Interviewer: How does an antibody grip a site where exposed hydrophobic side chains on β-strands sit among charges of both signs? The target is ribosome hibernation promoting factor from Betaproteobacteria.

Target sequence: MNLKINSRHVEVTPGMREHLEAGFAKIRKHFDHVIDASAFLIVDKAKEKDLRQTAEITIHLKGKELFAQAHHSDLYHAMDAVVDKLERQVVKHKEKIQDHHHEKHLD

Starting Fv: VH: QVQLQQSGGGLVQPGGSMKIFCAASGFTFSRYLMDWVRQSPEKGLEWVAEIGNKANKYETYYAESVKGRFTITRDDSKSRMSLQMNSLRAEDTGIYYCSGFHHFEEYWGQGTTVTVSS VL: DIQLTQTPLSLPVSLGDQASISCRSSQSFSQNGEDADLHWYLQKPGQSPKLLIYKTSDLQSGVPDRFSGSGSGTDFTLKISSVEAEDLGVYFCSQTSGLLTFGGGTKLEIK

Co-folded model of the target and the binder:
């Protein structure tokens, strides 16, 4: 697995890594031609505002980059939201590569 | 090519004001956290301010030494960050760098000198 | 804020020597099998800082393997196995676990 995880204002824990890797594994079940992927986690340190945790994931495919971001008051929910967004993008990209639309029209 | 191009700076008297700028090219500026870092012989590298990316809703943070006097802002449509510096003091003298960070990518501008002197 | 203390302040060397620079933090970083968000920069005269090592031990692209980083908890070390002329300058540690801070710098210079 080629998921690299970086962060700002928070140390990545084994629990965060496991959670992101499990989410990424769900994405790979739909499409396993991923070249690499990276995640970026940001914790809001502003004391005068509600804490907002941010998660971003970039997936590199052959000739394409997929990107999603989300925020939530809880970091794990932000991670889940990003994974869900990317899952939809990967499925859409897989359908486009298969030329599913064009092949049905030619036959 | 990726570039952070800085402008502004120069000589200003104590109590004065100045605005410095950082213009980005060659990358998706709205994804990057942006920082100002200054350097002086007395203090070395000193973080000054940070502004979050679009996903982080542009949250701002300031070093205690500049809080209330400096304002960091960004305009993603122009790929530009700025630092408004008010009530300048001699200890604000230094080379000011802008820096951008996203995932594993980090870029620095060339630096601009701010001199606060009578 | 997390304070970083570097030693030594100045490190005179001969070319080919091993060099070792220490960075101590005021707070302990994670030790649960994850590398700390402790980074190393080199600044050459007239230039902006350049990232050498991120997350304790990972070399930035293009950085020679004579550089290495290690440490955990509060104590971190940058080592150069055989100093070359291009390695001269000021080394800074930094951290991004909290708000960005830098160590005071270590000047690597010829005896």
């Amino acid at each position: 697995m080629n998921l690299k995880i970086n962060s700002r204002h928070v140390e990545v824990t084994p629990g965060m890594r496991e959670h992101l890797e499990a989410g990424f594994a769900k994405i790979r079940k739909h499409f396993d031609h991923v070249i690499d992927a990276s995640a970026f986690l940001i914790v809001d340190k502003a004391k005068e505002k509600d804490l907002r945790q941010t998660a971003e994931i970039t997936i590199h495919l052959k000739g394409k980059e997929l990107f999603a971001q989300a925020h939530h008051s809880d970091l794990y929910h932000a991670m889940d939201a990003v994974v869900d967004k990317l899952e939809r993008q990967v499925v859409k990209h897989k359908e486009k590569i298969q030329d599913h639309h064009h092949e049905k029209h030619l036959d | 090519q990726v570039q952070l191009q800085q402008s502004g700076g120069g000589l200003v008297q104590p109590g004065g004001s100045m605005k410095i700028f950082c213009a980005a090219s060659g990358f998706t500026f709205s994804r990057y956290l942006m920082d100002w870092v200054r350097q002086s012989p007395e203090k070395g590298l000193e973080w000054v301010a940070e502004i979050g990316n679009k996903a982080n809703k542009y949250e701002t943070y300031y070093a205690e030494s500049v809080k209330g006097r400096f304002t960091i802002t960004r305009d993603d449509s122009k790929s530009r960050m700025s630092l408004q510096m008010n009530s300048l003091r001699a200890e604000d003298t230094g080379i000011y760098y802008c820096s951008g960070f996203h995932h594993f990518e980090e870029y620095w501008g060339q630096g601009t000198t701010v001199t606060v002197s009578s | 804020d997390i304070q970083l203390t570097q030693t030594p302040l100045s490190l005179p060397v001969s070319l080919g020597d091993q060099a070792s620079i220490s960075c101590r933090s005021s707070q302990s970083f994670s030790q649960n099998g994850e590398d700390a968000d402790l980074h190393w920069y080199l600044q050459k005269p007239g230039q902006s800082p350049k990232l050498l090592i991120y997350k304790t031990s990972d070399l930035q692209s293009g950085v020679p393997d004579r550089f290495s980083g290690s440490g955990s908890g509060t104590d971190f070390t940058l080592k150069i196995s055989s100093v070359e002329a291009e390695d001269l300058g000021v080394y800074f540690c930094s951290q991004t676990s909290g708000l960005l801070t830098f160590g005071g710098g270590t000047k690597l210079e010829i005896k």

Designer: It has to cover the nonpolar surface while giving any buried polar groups a partner. All structures here, and all verdicts on binding, are computed rather than measured. HC and LC mark the antibody's heavy and light chains, each numbered sequentially; unprefixed residues are the target's.

Interviewer: The first trial pairs HC A55I with LC G33P. The alanine rests against Q69, and the glycine has no stable contact. What happens?

Designer: The design ranks higher and becomes the running best. Isoleucine reaches T54, Q69, A70 and H71, plausibly covering strand surface that alanine leaves open. Proline stays off the target but may stiffen its loop, and LC D35 gains a salt bridge to R17. Either mutation could be responsible.

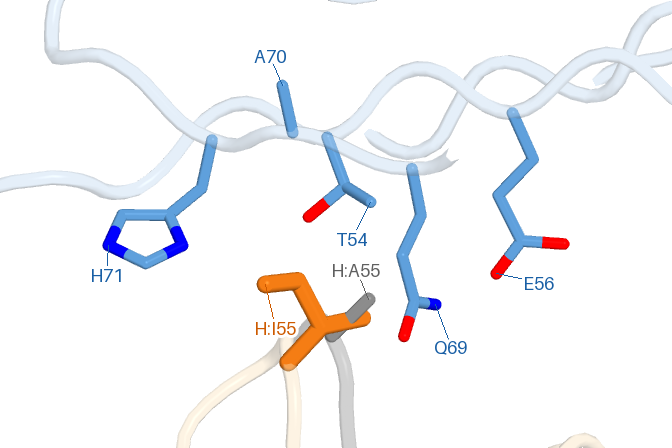
HC A55I near T54, Q69, A70 and H71, with the old side chain gray, the new one orange and target residues blue. Throughout, dashed lines are the polar contacts of just the one model drawn; some don't hold up in repeat predictions, and the text doesn't count them.

Interviewer: What about HC N56Y with HC F101I? The asparagine grazes I42 and T54, while the phenylalanine lies against R8 and F40.

Designer: That pair ranks lower and is dropped. Tyrosine adds hydrogen bonds to the backbone of V43 and D44, and isoleucine keeps phenylalanine's partners, but HC L33 loses F40. Disturbed packing around F40 may outweigh the gains.

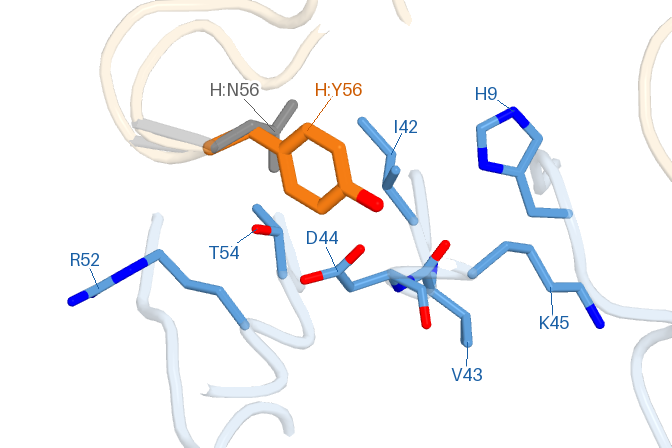
HC N56Y beside I42, V43 and D44.

Interviewer: Take HC D35V and LC S28K. The aspartate forms a salt bridge with R8; the serine has no lasting partner.

Designer: They rank far lower and are discarded. Valine only brushes R8, and lysine finds nothing. The likely cost is covering an arginine while removing a countercharge.

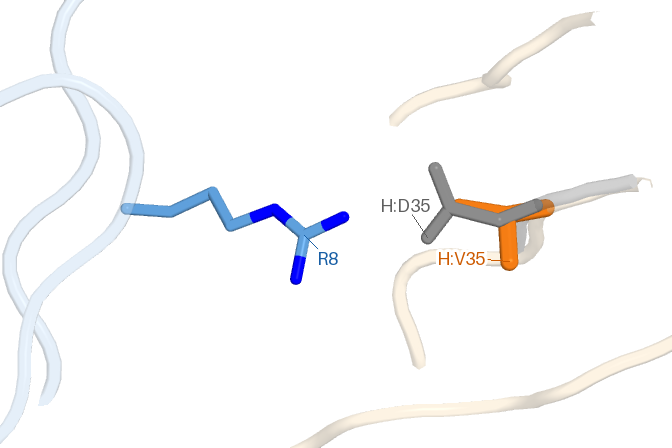
HC D35V next to R8.

Interviewer: Next come HC E105D and LC D37N. The glutamate is off the target, and the aspartate skims N6, S7, V10 and E11.

Designer: This trial ranks higher, and both carry forward. LC N37 hydrogen-bonds to S7 and the V10 backbone, while HC D105 makes no steady contact. An amide can donate hydrogen bonds and avoids repelling E11, a plausible explanation, though the pair shares the credit.

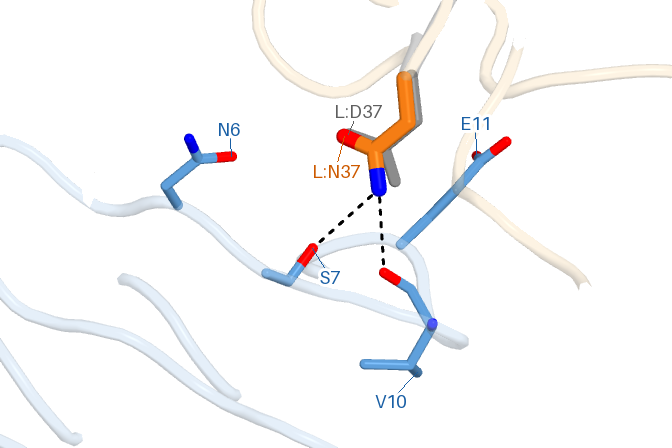
LC D37N among N6, S7, V10 and E11.

Interviewer: And the reversions HC I55A and LC N37D? They replace the packing on T54 and Q69 through H71, and the amide bonded to S7 and V10.

Designer: The result ranks lower, so isoleucine and asparagine stay. Alanine reaches only Q69, and aspartate loses the hydrogen bonds. This suggests that at least one of these positions contributes to the earlier gains.

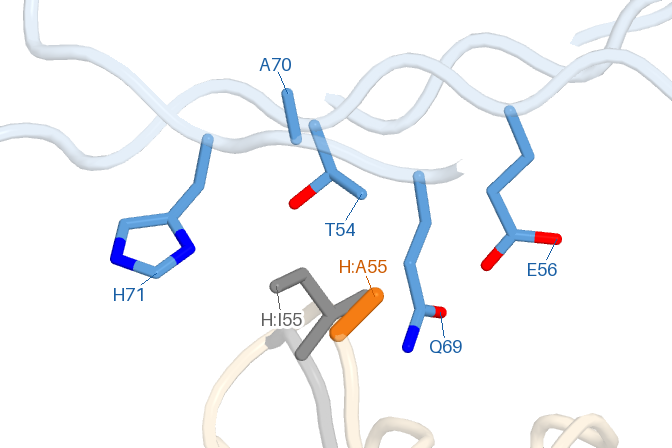
HC I55A facing T54, Q69, A70 and H71.

Interviewer: How do HC G52L and LC S97T fare? The glycine has no regular contact. The serine hydrogen-bonds to E11 and pairs backbones with V10.

Designer: They rank level with the running best, which stands. Leucine meets D44; threonine keeps the E11 bond, probably because it retains a hydroxyl, but loses the V10 pairing. Gains and losses may cancel.

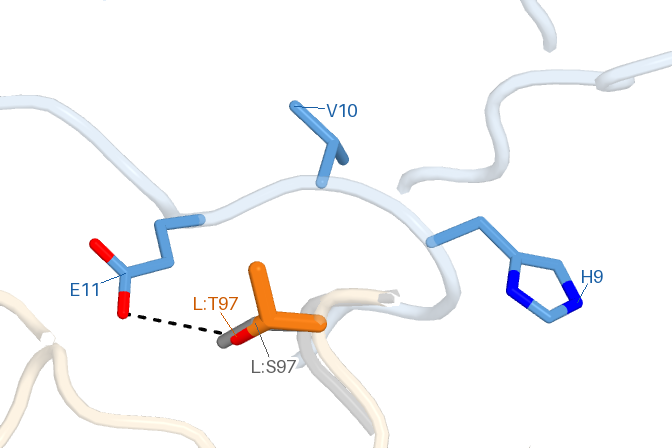
LC S97T alongside H9, V10 and E11.

Interviewer: Consider HC E50M with LC D35E. The glutamate forms a salt bridge with R8 and a hydrogen bond with H9; the aspartate touches V12 and pairs with R17.

Designer: The combination ranks lower and is set aside. Methionine merely leans on H9, and the longer LC glutamate lies along V12, T13 and P14. Both salt bridges disappear, so reach may matter as well as charge, though the two losses cannot be separated.

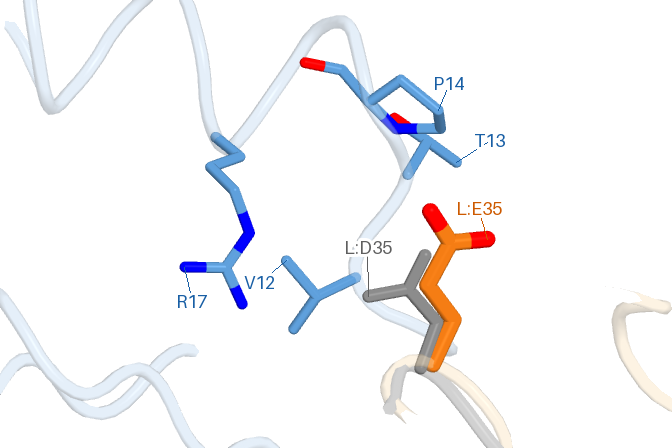
LC D35E near V12, T13, P14 and R17.

Interviewer: What of HC H103N and LC L38I? The histidine lies across S38, A39, F40, E56 and I57, hydrogen-bonding to N6, S38 and E56. The leucine is out of contact.

Designer: The ranking holds, and neither is kept. Asparagine preserves the bonds to N6 and S38 and still touches F40, which may be enough. The isoleucine remains off the target.

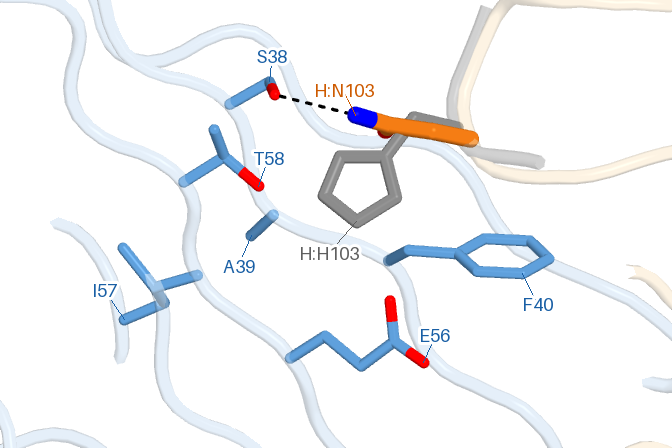
HC H103N by S38, A39, F40 and E56.

Interviewer: Now HC L33P joins LC S97T. The leucine sits against R8, F40 and I42, and the serine engages V10 and E11.

Designer: This one ranks far lower and is dropped. Proline retains only F40, and threonine touches E11 without hydrogen bonding. Since LC S97T is tolerated in an earlier pair, proline is the likelier cause, covering less surface and perhaps distorting the backbone.

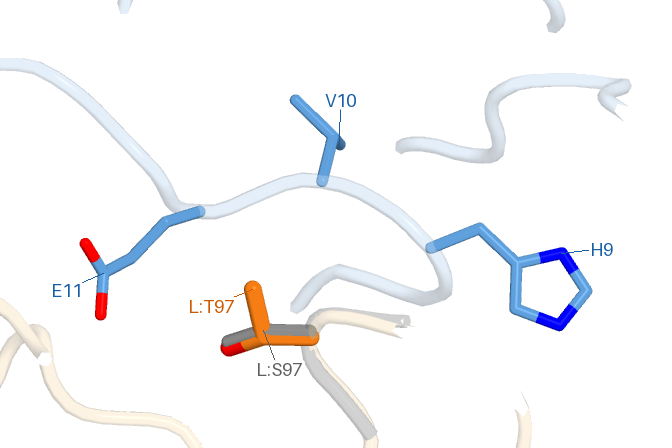
LC S97T with H9, V10 and E11.

Interviewer: Suppose the mutations are HC L33I and HC I55L, replacing the leucine on R8, F40 and I42 and the isoleucine on T54 and Q69 through H71.

Designer: The swap ranks lower, leaving the running best in place. Both side chains keep their partners, so their own contacts don't explain it. Altered branching may shift the fit, since polar links to E65, E56 and K45 vanish elsewhere.

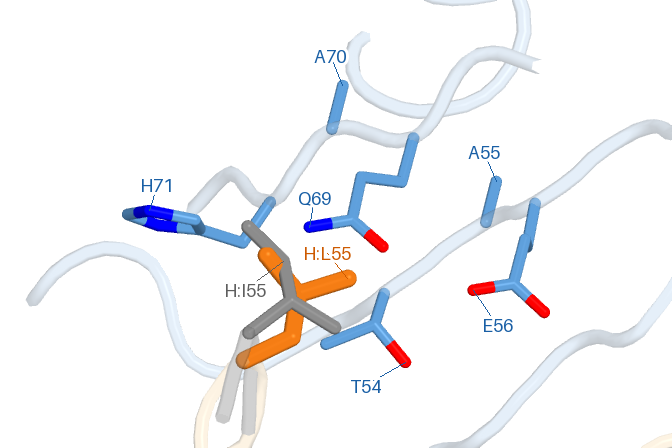
HC I55L against T54, Q69, A70 and H71.

Interviewer: Then there are HC N53T and LC D58N. The asparagine hydrogen-bonds to E56, and the aspartate has no steady partner.

Designer: Together they rank higher and form the new running best. Neither new residue holds a contact, although HC N56 gains a hydrogen bond to T54. The contacts leave the gain largely unexplained, but the lost bond to E56 appears dispensable.

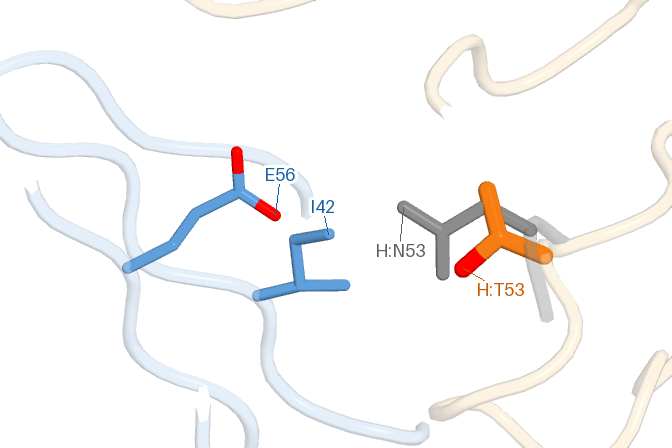
HC N53T near I42 and E56.

Interviewer: How about HC G52L with HC F101L? The glycine is free of the target, and the phenylalanine covers R8 and F40.

Designer: They rank about the same and are not adopted. HC L52 just reaches H9 and I42, while HC L101 keeps F40 but loses R8. An aromatic ring seems optional there, at least in this pairing.

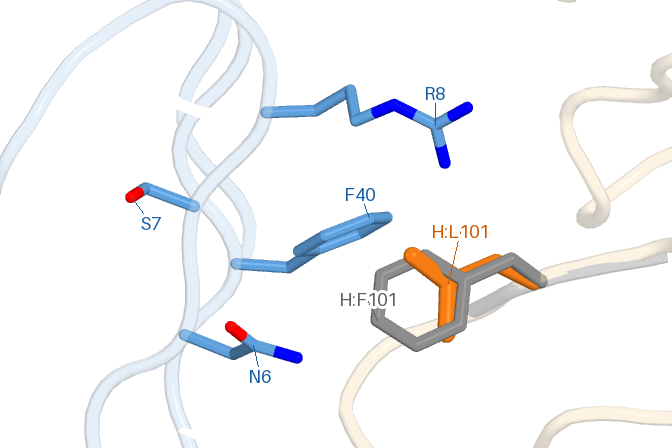
HC F101L beside R8 and F40.

Interviewer: What if LC L38I accompanies LC S97T? The leucine still has no contact, and the serine still holds V10 and E11.

Designer: The ranking barely moves, so neither stays. Isoleucine gains no partner, and threonine keeps the E11 bond without the V10 pairing, again suggesting that either hydroxyl serves.

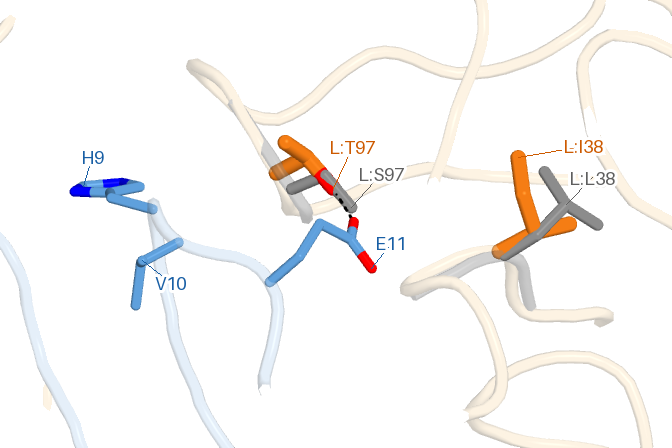
LC S97T and LC L38I, shown with H9, V10 and E11.

Interviewer: And LC Q31D with LC S97T? The glutamine has no persistent contact, and the serine's partners are unchanged.

Designer: It is another tie, and the running best remains. Threonine retains both V10 and E11, and aspartate stays clear of the target, so these positions' contacts are essentially preserved.

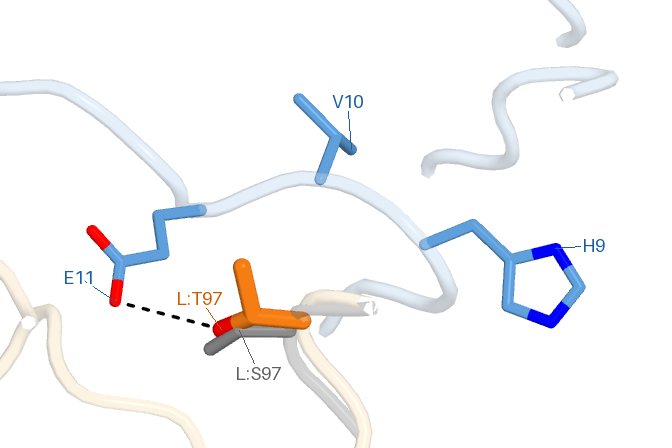
LC S97T next to H9, V10 and E11.

Interviewer: Turn to HC H102I and LC G98R. The histidine rests on F40 and hydrogen-bonds to E56; the glycine lightly meets H9 and K45.

Designer: The design ranks far lower and is rejected. Isoleucine keeps F40 but cannot bond to E56, which pairs with HC R31 instead. Arginine only skims H9 and may strain a loop suited to glycine. Either could explain the drop.

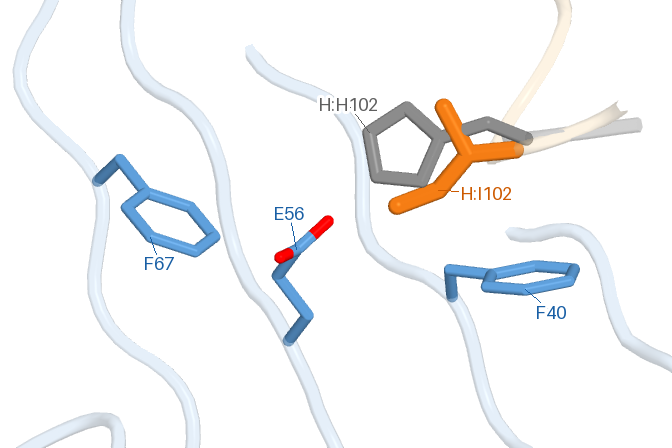
HC H102I among F40, E56 and F67.

Interviewer: Which design is best overall?

Designer: It carries HC N53T, A55I and E105D with LC G33P, D37N and D58N. It ranks far higher than the start, and its interface is predicted with confidence.

Final Fv: VH: QVQLQQSGGGLVQPGGSMKIFCAASGFTFSRYLMDWVRQSPEKGLEWVAEIGTKINKYETYYAESVKGRFTITRDDSKSRMSLQMNSLRAEDTGIYYCSGFHHFDEYWGQGTTVTVSS VL: DIQLTQTPLSLPVSLGDQASISCRSSQSFSQNPEDANLHWYLQKPGQSPKLLIYKTSNLQSGVPDRFSGSGSGTDFTLKISSVEAEDLGVYFCSQTSGLLTFGGGTKLEIK

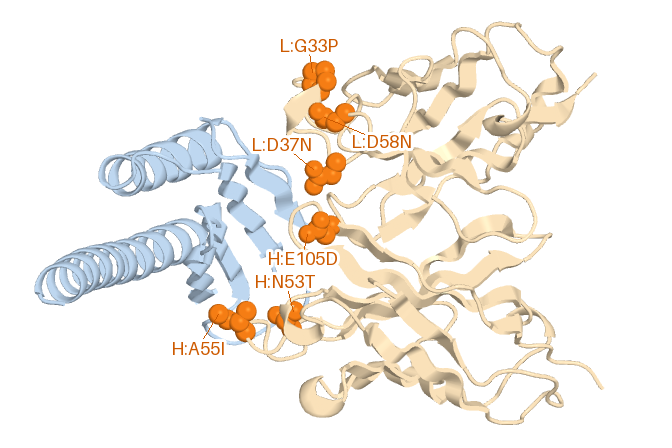
The final complex, with the target pale blue, the binder pale orange and side chains that differ from the start as orange spheres.

Interviewer: What does this target want from a binder?

Designer: The predictions favor acids at HC 35 and 50 around R8, and a short acid at LC 35 for R17. They favor leucine at HC 33 and a hydrophobic side chain at HC 101 over F40, with isoleucine at HC 55 along Q69 to H71. Among polar groups, they favor histidine at HC 102 for E56, a hydrogen-bonding side chain at HC 103 for S38, an amide at LC 37 for S7 and V10, and a hydroxyl at LC 97 for E11. HC R31, Y61 and F104 also carry the modelled interface but go untested.

Because the mutations come in pairs, individual preferences remain inferences. The predictions argue against removing R8's countercharges, putting proline at HC 33, combining a nonpolar HC 102 with a bulky LC 98, or assuming that extra contacts or similar side chains ensure a good fit.